# Side-chain swaps in a nanobody against a cupin domain-containing protein

The target is a cupin domain-containing protein from Balneolaceae.

Target sequence: MAKKEGQFFTKEKTKVETLERGIHHWFSRPDITESDDLIVVKVDLEPGGGHPFHIHPTMDEVIYIISGQAEQWLEKDVKNLGPGEAVYIPKKMVHATFNSGKEALSFLAILSPAADLEGSMVYVDKEEPWKSLKKSAN

Starting nanobody, numbered sequentially along the chain: QVKLEESGGGLVQAGGSLRLSCAASGSLSRFLFVGWFRQAPGKEREFVADILIPLDITYYADSVKGRFTIYRDNYKNTVYLQMNSLKPEDTAVYYCNAIELGSSDEYWGQGTQVTVSS

Co-folded model of the target and the binder:
């Protein structure tokens, strides 16, 4: 039987990655915690940053806003979410998160079950209706 | 109103093949996903396979990878599930499922029985 160990994620020990869509602080991922159940990441987005329209084909997601304001899309619906507010995103639901404000945005993303990072996101932002959707909302 | 009509179920010996069909009442281009779930007696409904329609990307449950193939015919507005190397544990009612593009609306067929005898 594989034995899983608990881990502390202090600032000094947290894996931090700069990806195309933001700065990621990883608290659970299969190659970090060996968890099959949870991906947990804190995401920091500067003004103008974002995660374009995409799907998680196999994972549910909760996004919890830590600080700043998120322009959060579910399909064609949009809301601004502030600190302490959240969104539940079932698998296969198209969504996007943007920082359209003037301050940094920080949020916690929790996804389950865990999947390989490269297989966990499928971008659809180049397909209609999403290709045009953010422009029409402006 | 969207309607999904399954066909192609039946009785087959282990190792055999069946092809299920899910005919949609309108264009497949209206859907984000079309796929198949199954439910054996006394068990929860489980995912089998689906297609992400706009990108033509397919997904499979681990239990069916390499044995089942999902594909579509846009002319007939039909999604097929080719089931090869069938096992008794594949016995279930198979349901077509579709998720509408641009909404959360979800549609289910009435189901078709697949029975695999040893």
């Amino acid at each position: 039987m594989a034995k899983k160990e608990g881990q502390f994620f202090t600032k000094e020990k947290t894996k931090v990655e700069t990806l195309e869509r933001g700065i990621h602080h990883w608290f659970s991922r299969p190659d970090i915690t060996e968890s099959d159940d949870l991906i947990v990441v804190k995401v920091d987005l500067e003004p103008g940053g974002g995660h374009p329209f995409h799907i998680h084909p196999t994972m549910d997601e909760v996004i919890y806003i830590i600080s700043g304001q998120a322009e959060q899309w579910l399909e064609k619906d949009v809301k601004n979410l502030g600190p302490g507010e959240a969104v539940y995103i079932p698998k296969k639901m198209v969504h996007a998160t943007f920082n359209s404000g003037k301050e940094a945005l920080s949020f916690l993303a929790i996804l389950s079950p865990a999947a390989d990072l490269e297989g966990s996101m499928v971008y659809v932002d180049k397909e209609e209706p999403w290709k045009s959707l953010k422009k029409s909302a402006n | 109103q969207v309607k999904l009509e399954e066909s192609g179920g039946g009785l087959v010996q282990a190792g055999g093949s069946l092809r299920l069909s899910c005919a949609a009442s309108g264009s497949l281009s209206r859907f984000l996903f079309v796929g198949w779930f199954r439910q054996a007696p006394g068990k929860e409904r489980e995912f089998v396979a689906d297609i992400l329609i706009p990108l033509d990307i397919t997904y499979y449950a681990d239990s069916v990878k390499g044995r089942f193939t999902i594909y579509r015919d846009n002319y007939k507005n039909t999604v097929y599930l080719q089931m090869n190397s069938l096992k008794p544990e594949d016995t279930a009612v198979y349901y077509c499922n579709a998720i509408e593009l641009g909404s959360s609306d979800e549609y289910w067929g009435q189901g078709t029985q697949v029975t695999v005898s040893s």

All structures and outcomes here are computed rather than measured, and real binding may differ.

1. L101F, in CDR3, ranks worse than the starting design. The binder's Leu101 packs against Pro129 and Trp130 in a target helix, whereas the phenylalanine design has no reliable pose. A rigid ring may fit this surface less readily than leucine. The start remains the baseline.

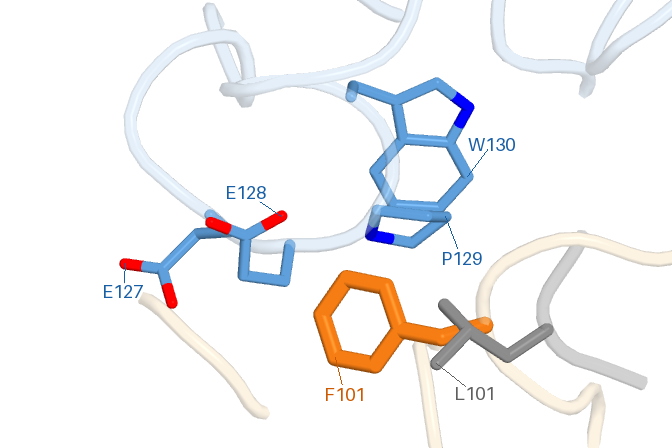
L101F beside target Glu127, Glu128, Pro129 and Trp130, with the old side chain gray, the new one orange and target residues blue. Here and below, any dashes link polar atoms that lie close in one sampled model; only those that persist from model to model count as bonds in the text.

2. G102Y scores about level with the baseline. Gly102 in CDR3 only grazes the target's Glu75, Lys76 and Trp130, while tyrosine lies against Lys76 and Pro129. The added packing brings no net benefit, and glycine stays.

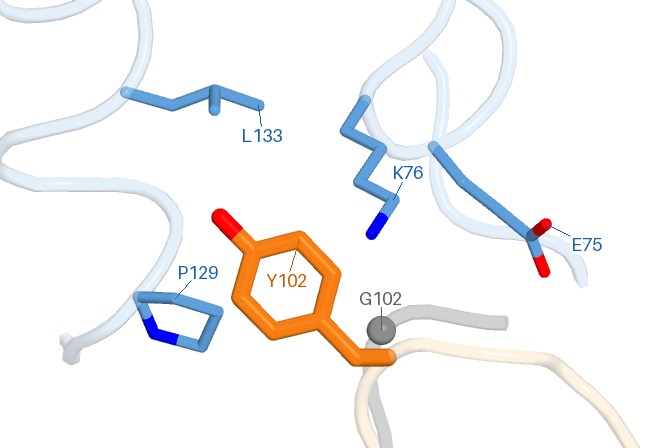
G102Y with target Glu75, Lys76, Pro129 and Leu133.

3. F33Y underperforms the baseline in silico by a wide margin. Phe33 in CDR1 rests on the target's Ile55 and Lys92, and with tyrosine the binder cannot be placed with confidence. The swap adds only a hydroxyl, which suggests a snug site with little room or no partner for a polar group.

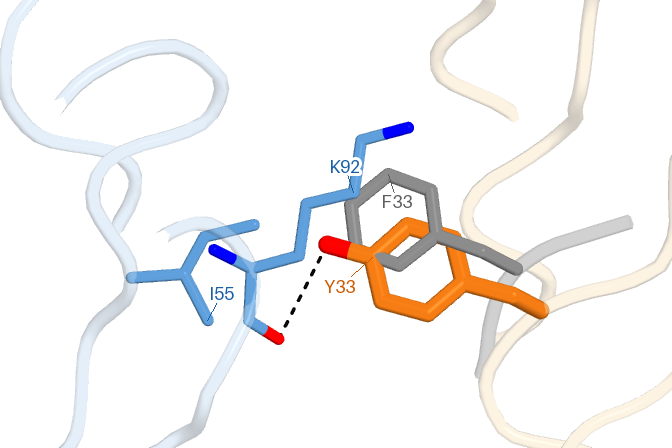
F33Y with target Ile55 and Lys92.

4. G102F ranks far worse than the baseline. Glycine's light contact with target Glu75, Lys76 and Trp130 gives way to an uncertain pose. Bulk alone cannot be the cause, since tyrosine is tolerated on the same baseline, and the contacts do not explain the difference.

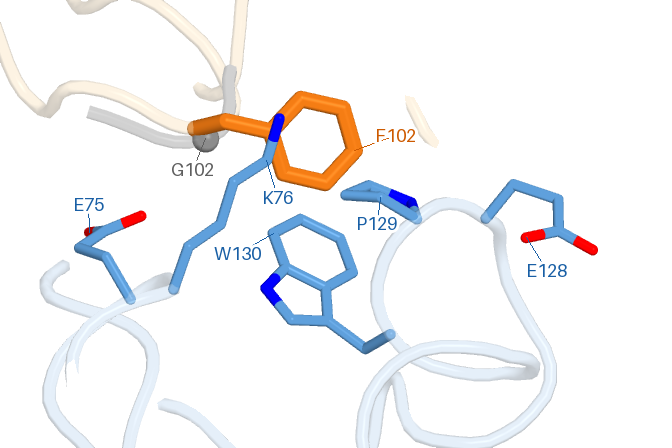
G102F, laid onto the earlier design's pose, with target Glu75, Lys76, Glu128, Pro129 and Trp130.

5. L55D, in CDR2, scores far below the baseline. The binder's Leu55 just reaches the target's Val122, Tyr123 and Glu127, and aspartate leaves no dependable pose. A negative charge is plausibly unwelcome beside Glu127, even at a position that makes so little contact.

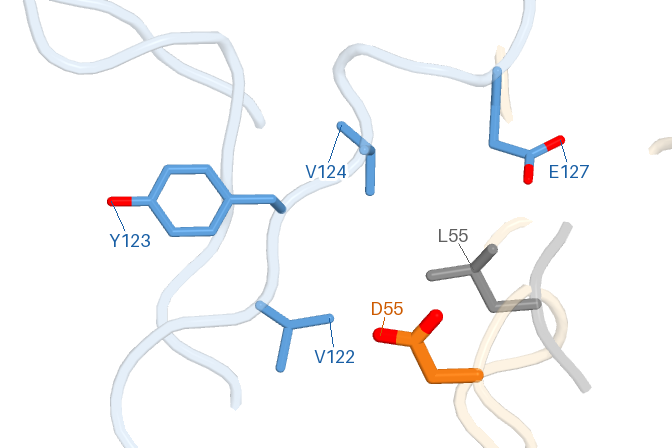
L55D with target Val122, Tyr123, Val124 and Glu127.

6. S104H outperforms the baseline in silico. Ser104 in CDR3 only brushes the target's Met93. Histidine packs against Glu75, Lys92 and Met93 and forms a hydrogen bond to the Lys92 backbone. Its larger, polar ring appears to suit a patch of charged and nonpolar groups that serine is too short to engage. The His104 design becomes the baseline.

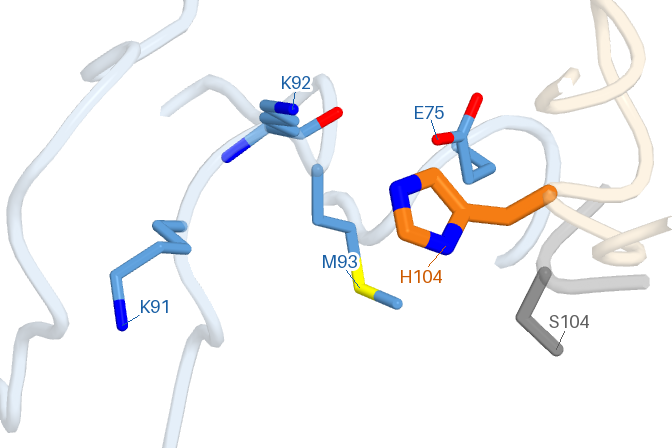
S104H with target Glu75, Lys91, Lys92 and Met93.

7. With P54H, the design ranks far worse than the new baseline. Pro54 in CDR2 sits against the target's Glu127, but the histidine design yields no trustworthy pose. Proline restricts the backbone, so the swap may disturb the loop's shape as well as adding bulk.

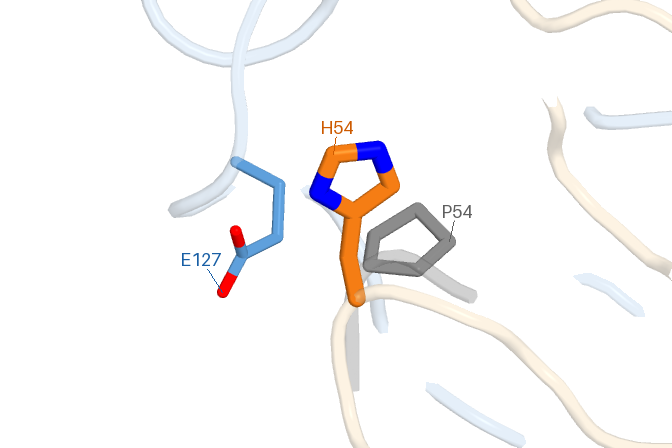
P54H with target Glu127.

8. F33S falls far below the baseline in score. Serine removes the binder's ring that covers target Ile55 and Lys92, and the pose becomes unreliable. Taken with F33Y, this suggests that the site needs a sizeable side chain that is also fully nonpolar.

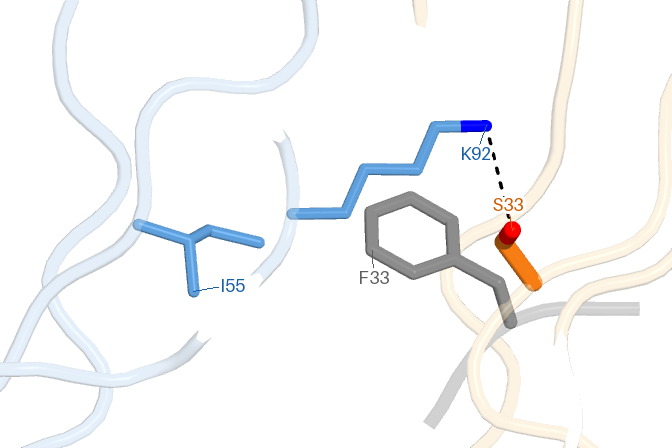
F33S with target Ile55 and Lys92.

9. L101R ranks far better than the baseline. Arginine keeps leucine's packing on target Pro129 and Trp130 and adds a hydrogen bond to the backbone of Glu128. Elsewhere, the binder's Leu32 regains its contact with Trp130, and His104 trades its hydrogen bond to the Lys92 backbone for one to Glu75. Unlike phenylalanine, arginine offers a flexible hydrocarbon stem with a positive, hydrogen-bonding tip, which probably suits a nonpolar surface bordered by glutamates. The baseline now carries both Arg101 and His104.

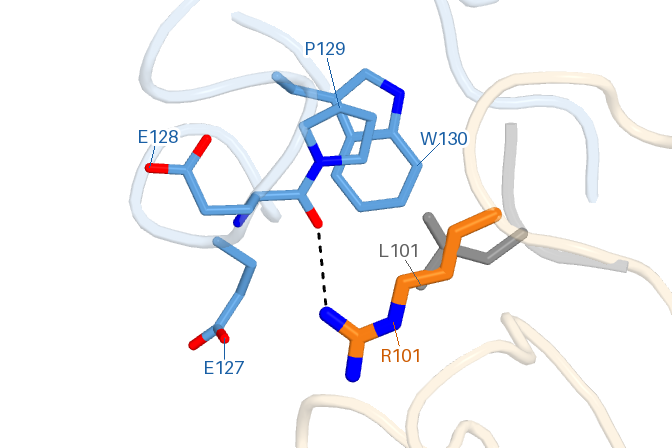
L101R with target Glu127, Glu128, Pro129 and Trp130.

10. G102A underperforms this baseline in silico. The backbone of the binder's Gly102 now forms a hydrogen bond to target Glu75, and alanine preserves it, so the contacts do not account for the decline. The loop may favor a conformation that glycine adopts more easily.

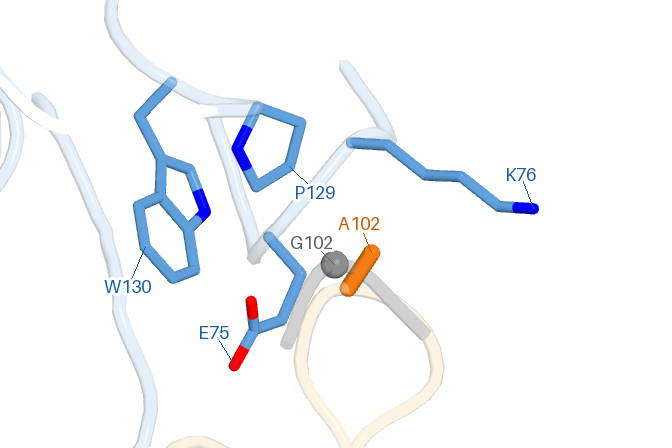
G102A with target Glu75, Lys76, Pro129 and Trp130.

11. The P54S design scores below the baseline. Serine replaces proline's packing on target Glu127 with a hydrogen bond, and the binder's Arg101 gains a salt bridge to the same glutamate. However, two CDR2 contacts disappear: Leu52 with target Ile55, and Leu55 with target Glu127. The new polar bonds apparently do not repay the loss of packing along the loop.

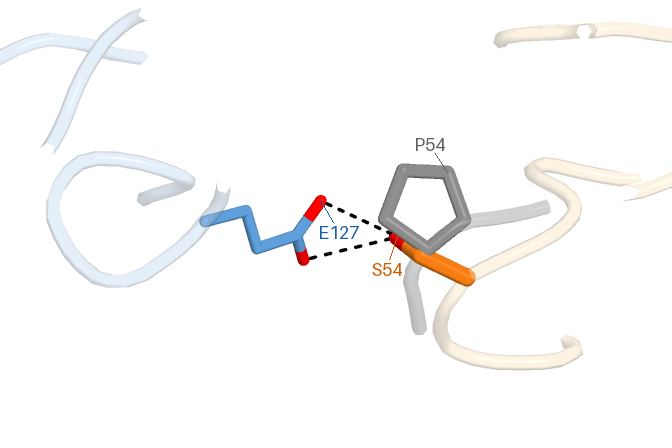
P54S with target Glu127.

12. P54Y ranks far worse than the baseline. Proline's contact with target Glu127 is replaced by a pose too uncertain to interpret. All three replacements are consistent with a need for a compact residue that holds CDR2 in shape, with the larger rings costing most.

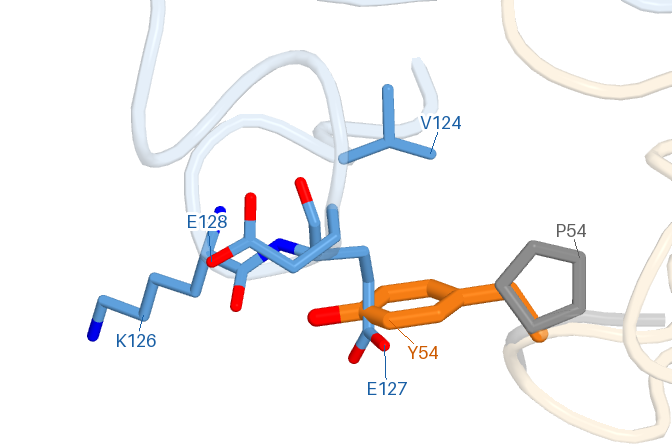
P54Y, laid onto the earlier design's pose, with target Val124, Lys126, Glu127 and Glu128.

13. G102N underperforms heavily in silico. Asparagine packs against the target's Lys76, but the baseline's backbone hydrogen bond to Glu75 is gone. Losing that bond may be why this swap costs more than alanine, which retains it.

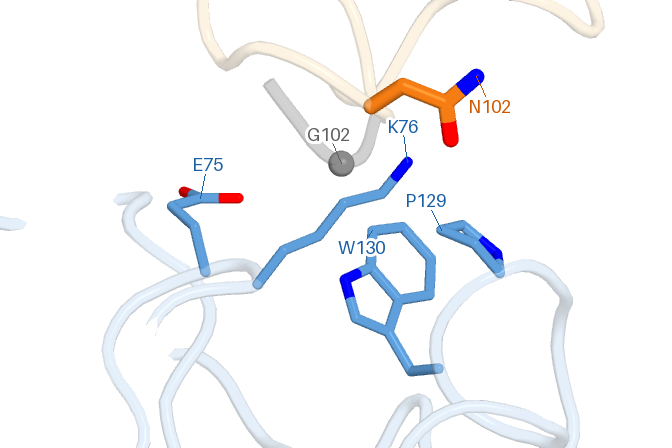
G102N with target Glu75, Lys76, Pro129 and Trp130.

14. G102Y, now made alongside Arg101 and His104, scores far below the baseline. Tyrosine again lies against target Lys76 and Pro129, but the backbone hydrogen bond to Glu75 is lost. The binder's His104 also gives up its bond to Glu75 and returns to the Lys92 backbone. The same swap is neutral in the starting design, which lacks both Glu75 bonds, so its cost seems to depend on what the surrounding loop has to lose.

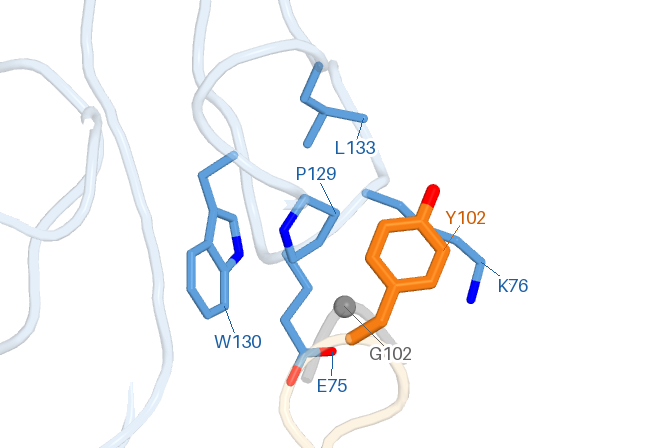
G102Y with target Glu75, Lys76, Pro129, Trp130 and Leu133.

15. I57L, in CDR2, ranks about the same as the baseline. Isoleucine and leucine at this binder position both make only glancing contact with the target's Val122. Exchanging similar nonpolar side chains at the rim changes little, and Ile57 is kept.

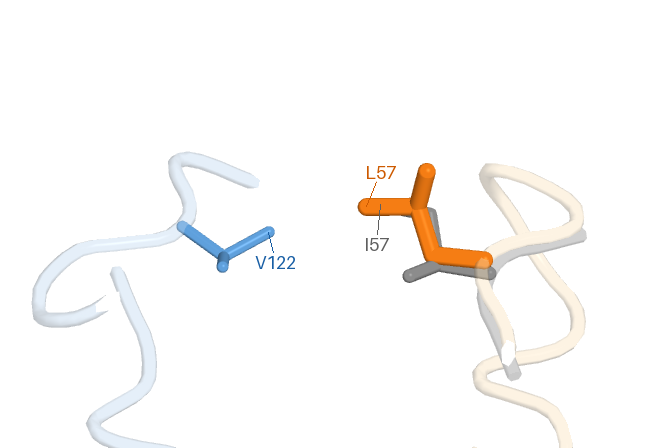
I57L with target Val122.

The best design carries S104H and L101R. It ranks far better than the start, and its predicted interface is moderately confident.

Final sequence: QVKLEESGGGLVQAGGSLRLSCAASGSLSRFLFVGWFRQAPGKEREFVADILIPLDITYYADSVKGRFTIYRDNYKNTVYLQMNSLKPEDTAVYYCNAIERGSHDEYWGQGTQVTVSS

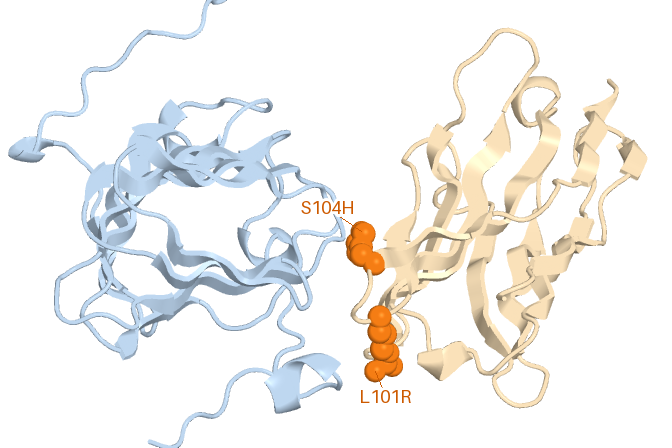
The whole final complex, with the target pale blue, the binder pale orange and the side chains changed from the start as orange spheres.

The predictions favor a binder that covers the target's Ile55, Val94 and Trp130 with nonpolar side chains, here Leu32, Phe33 and Leu52. Target Lys92 is held by packing from Phe33 and Ile99 and a salt bridge from Asp50, while the binder's Tyr59 rests on target Pro57. Of these binder positions only 33 is tested, and it prefers phenylalanine to tyrosine or serine.

In CDR3, the modelled gains come from side chains that both pack and form hydrogen bonds: Arg101 at target Glu128, Pro129 and Trp130, and His104 at Glu75, Lys92 and Met93. Between them, Gly102 presents its backbone to Glu75. In CDR2, Pro54 and Leu55 pack against target Glu127, and position 57 accepts isoleucine or leucine. The predictions disfavor phenylalanine at binder position 101, replacement of Pro54, a negative charge at 55, and adding a side chain at 102 once the Glu75 hydrogen bonds are in place.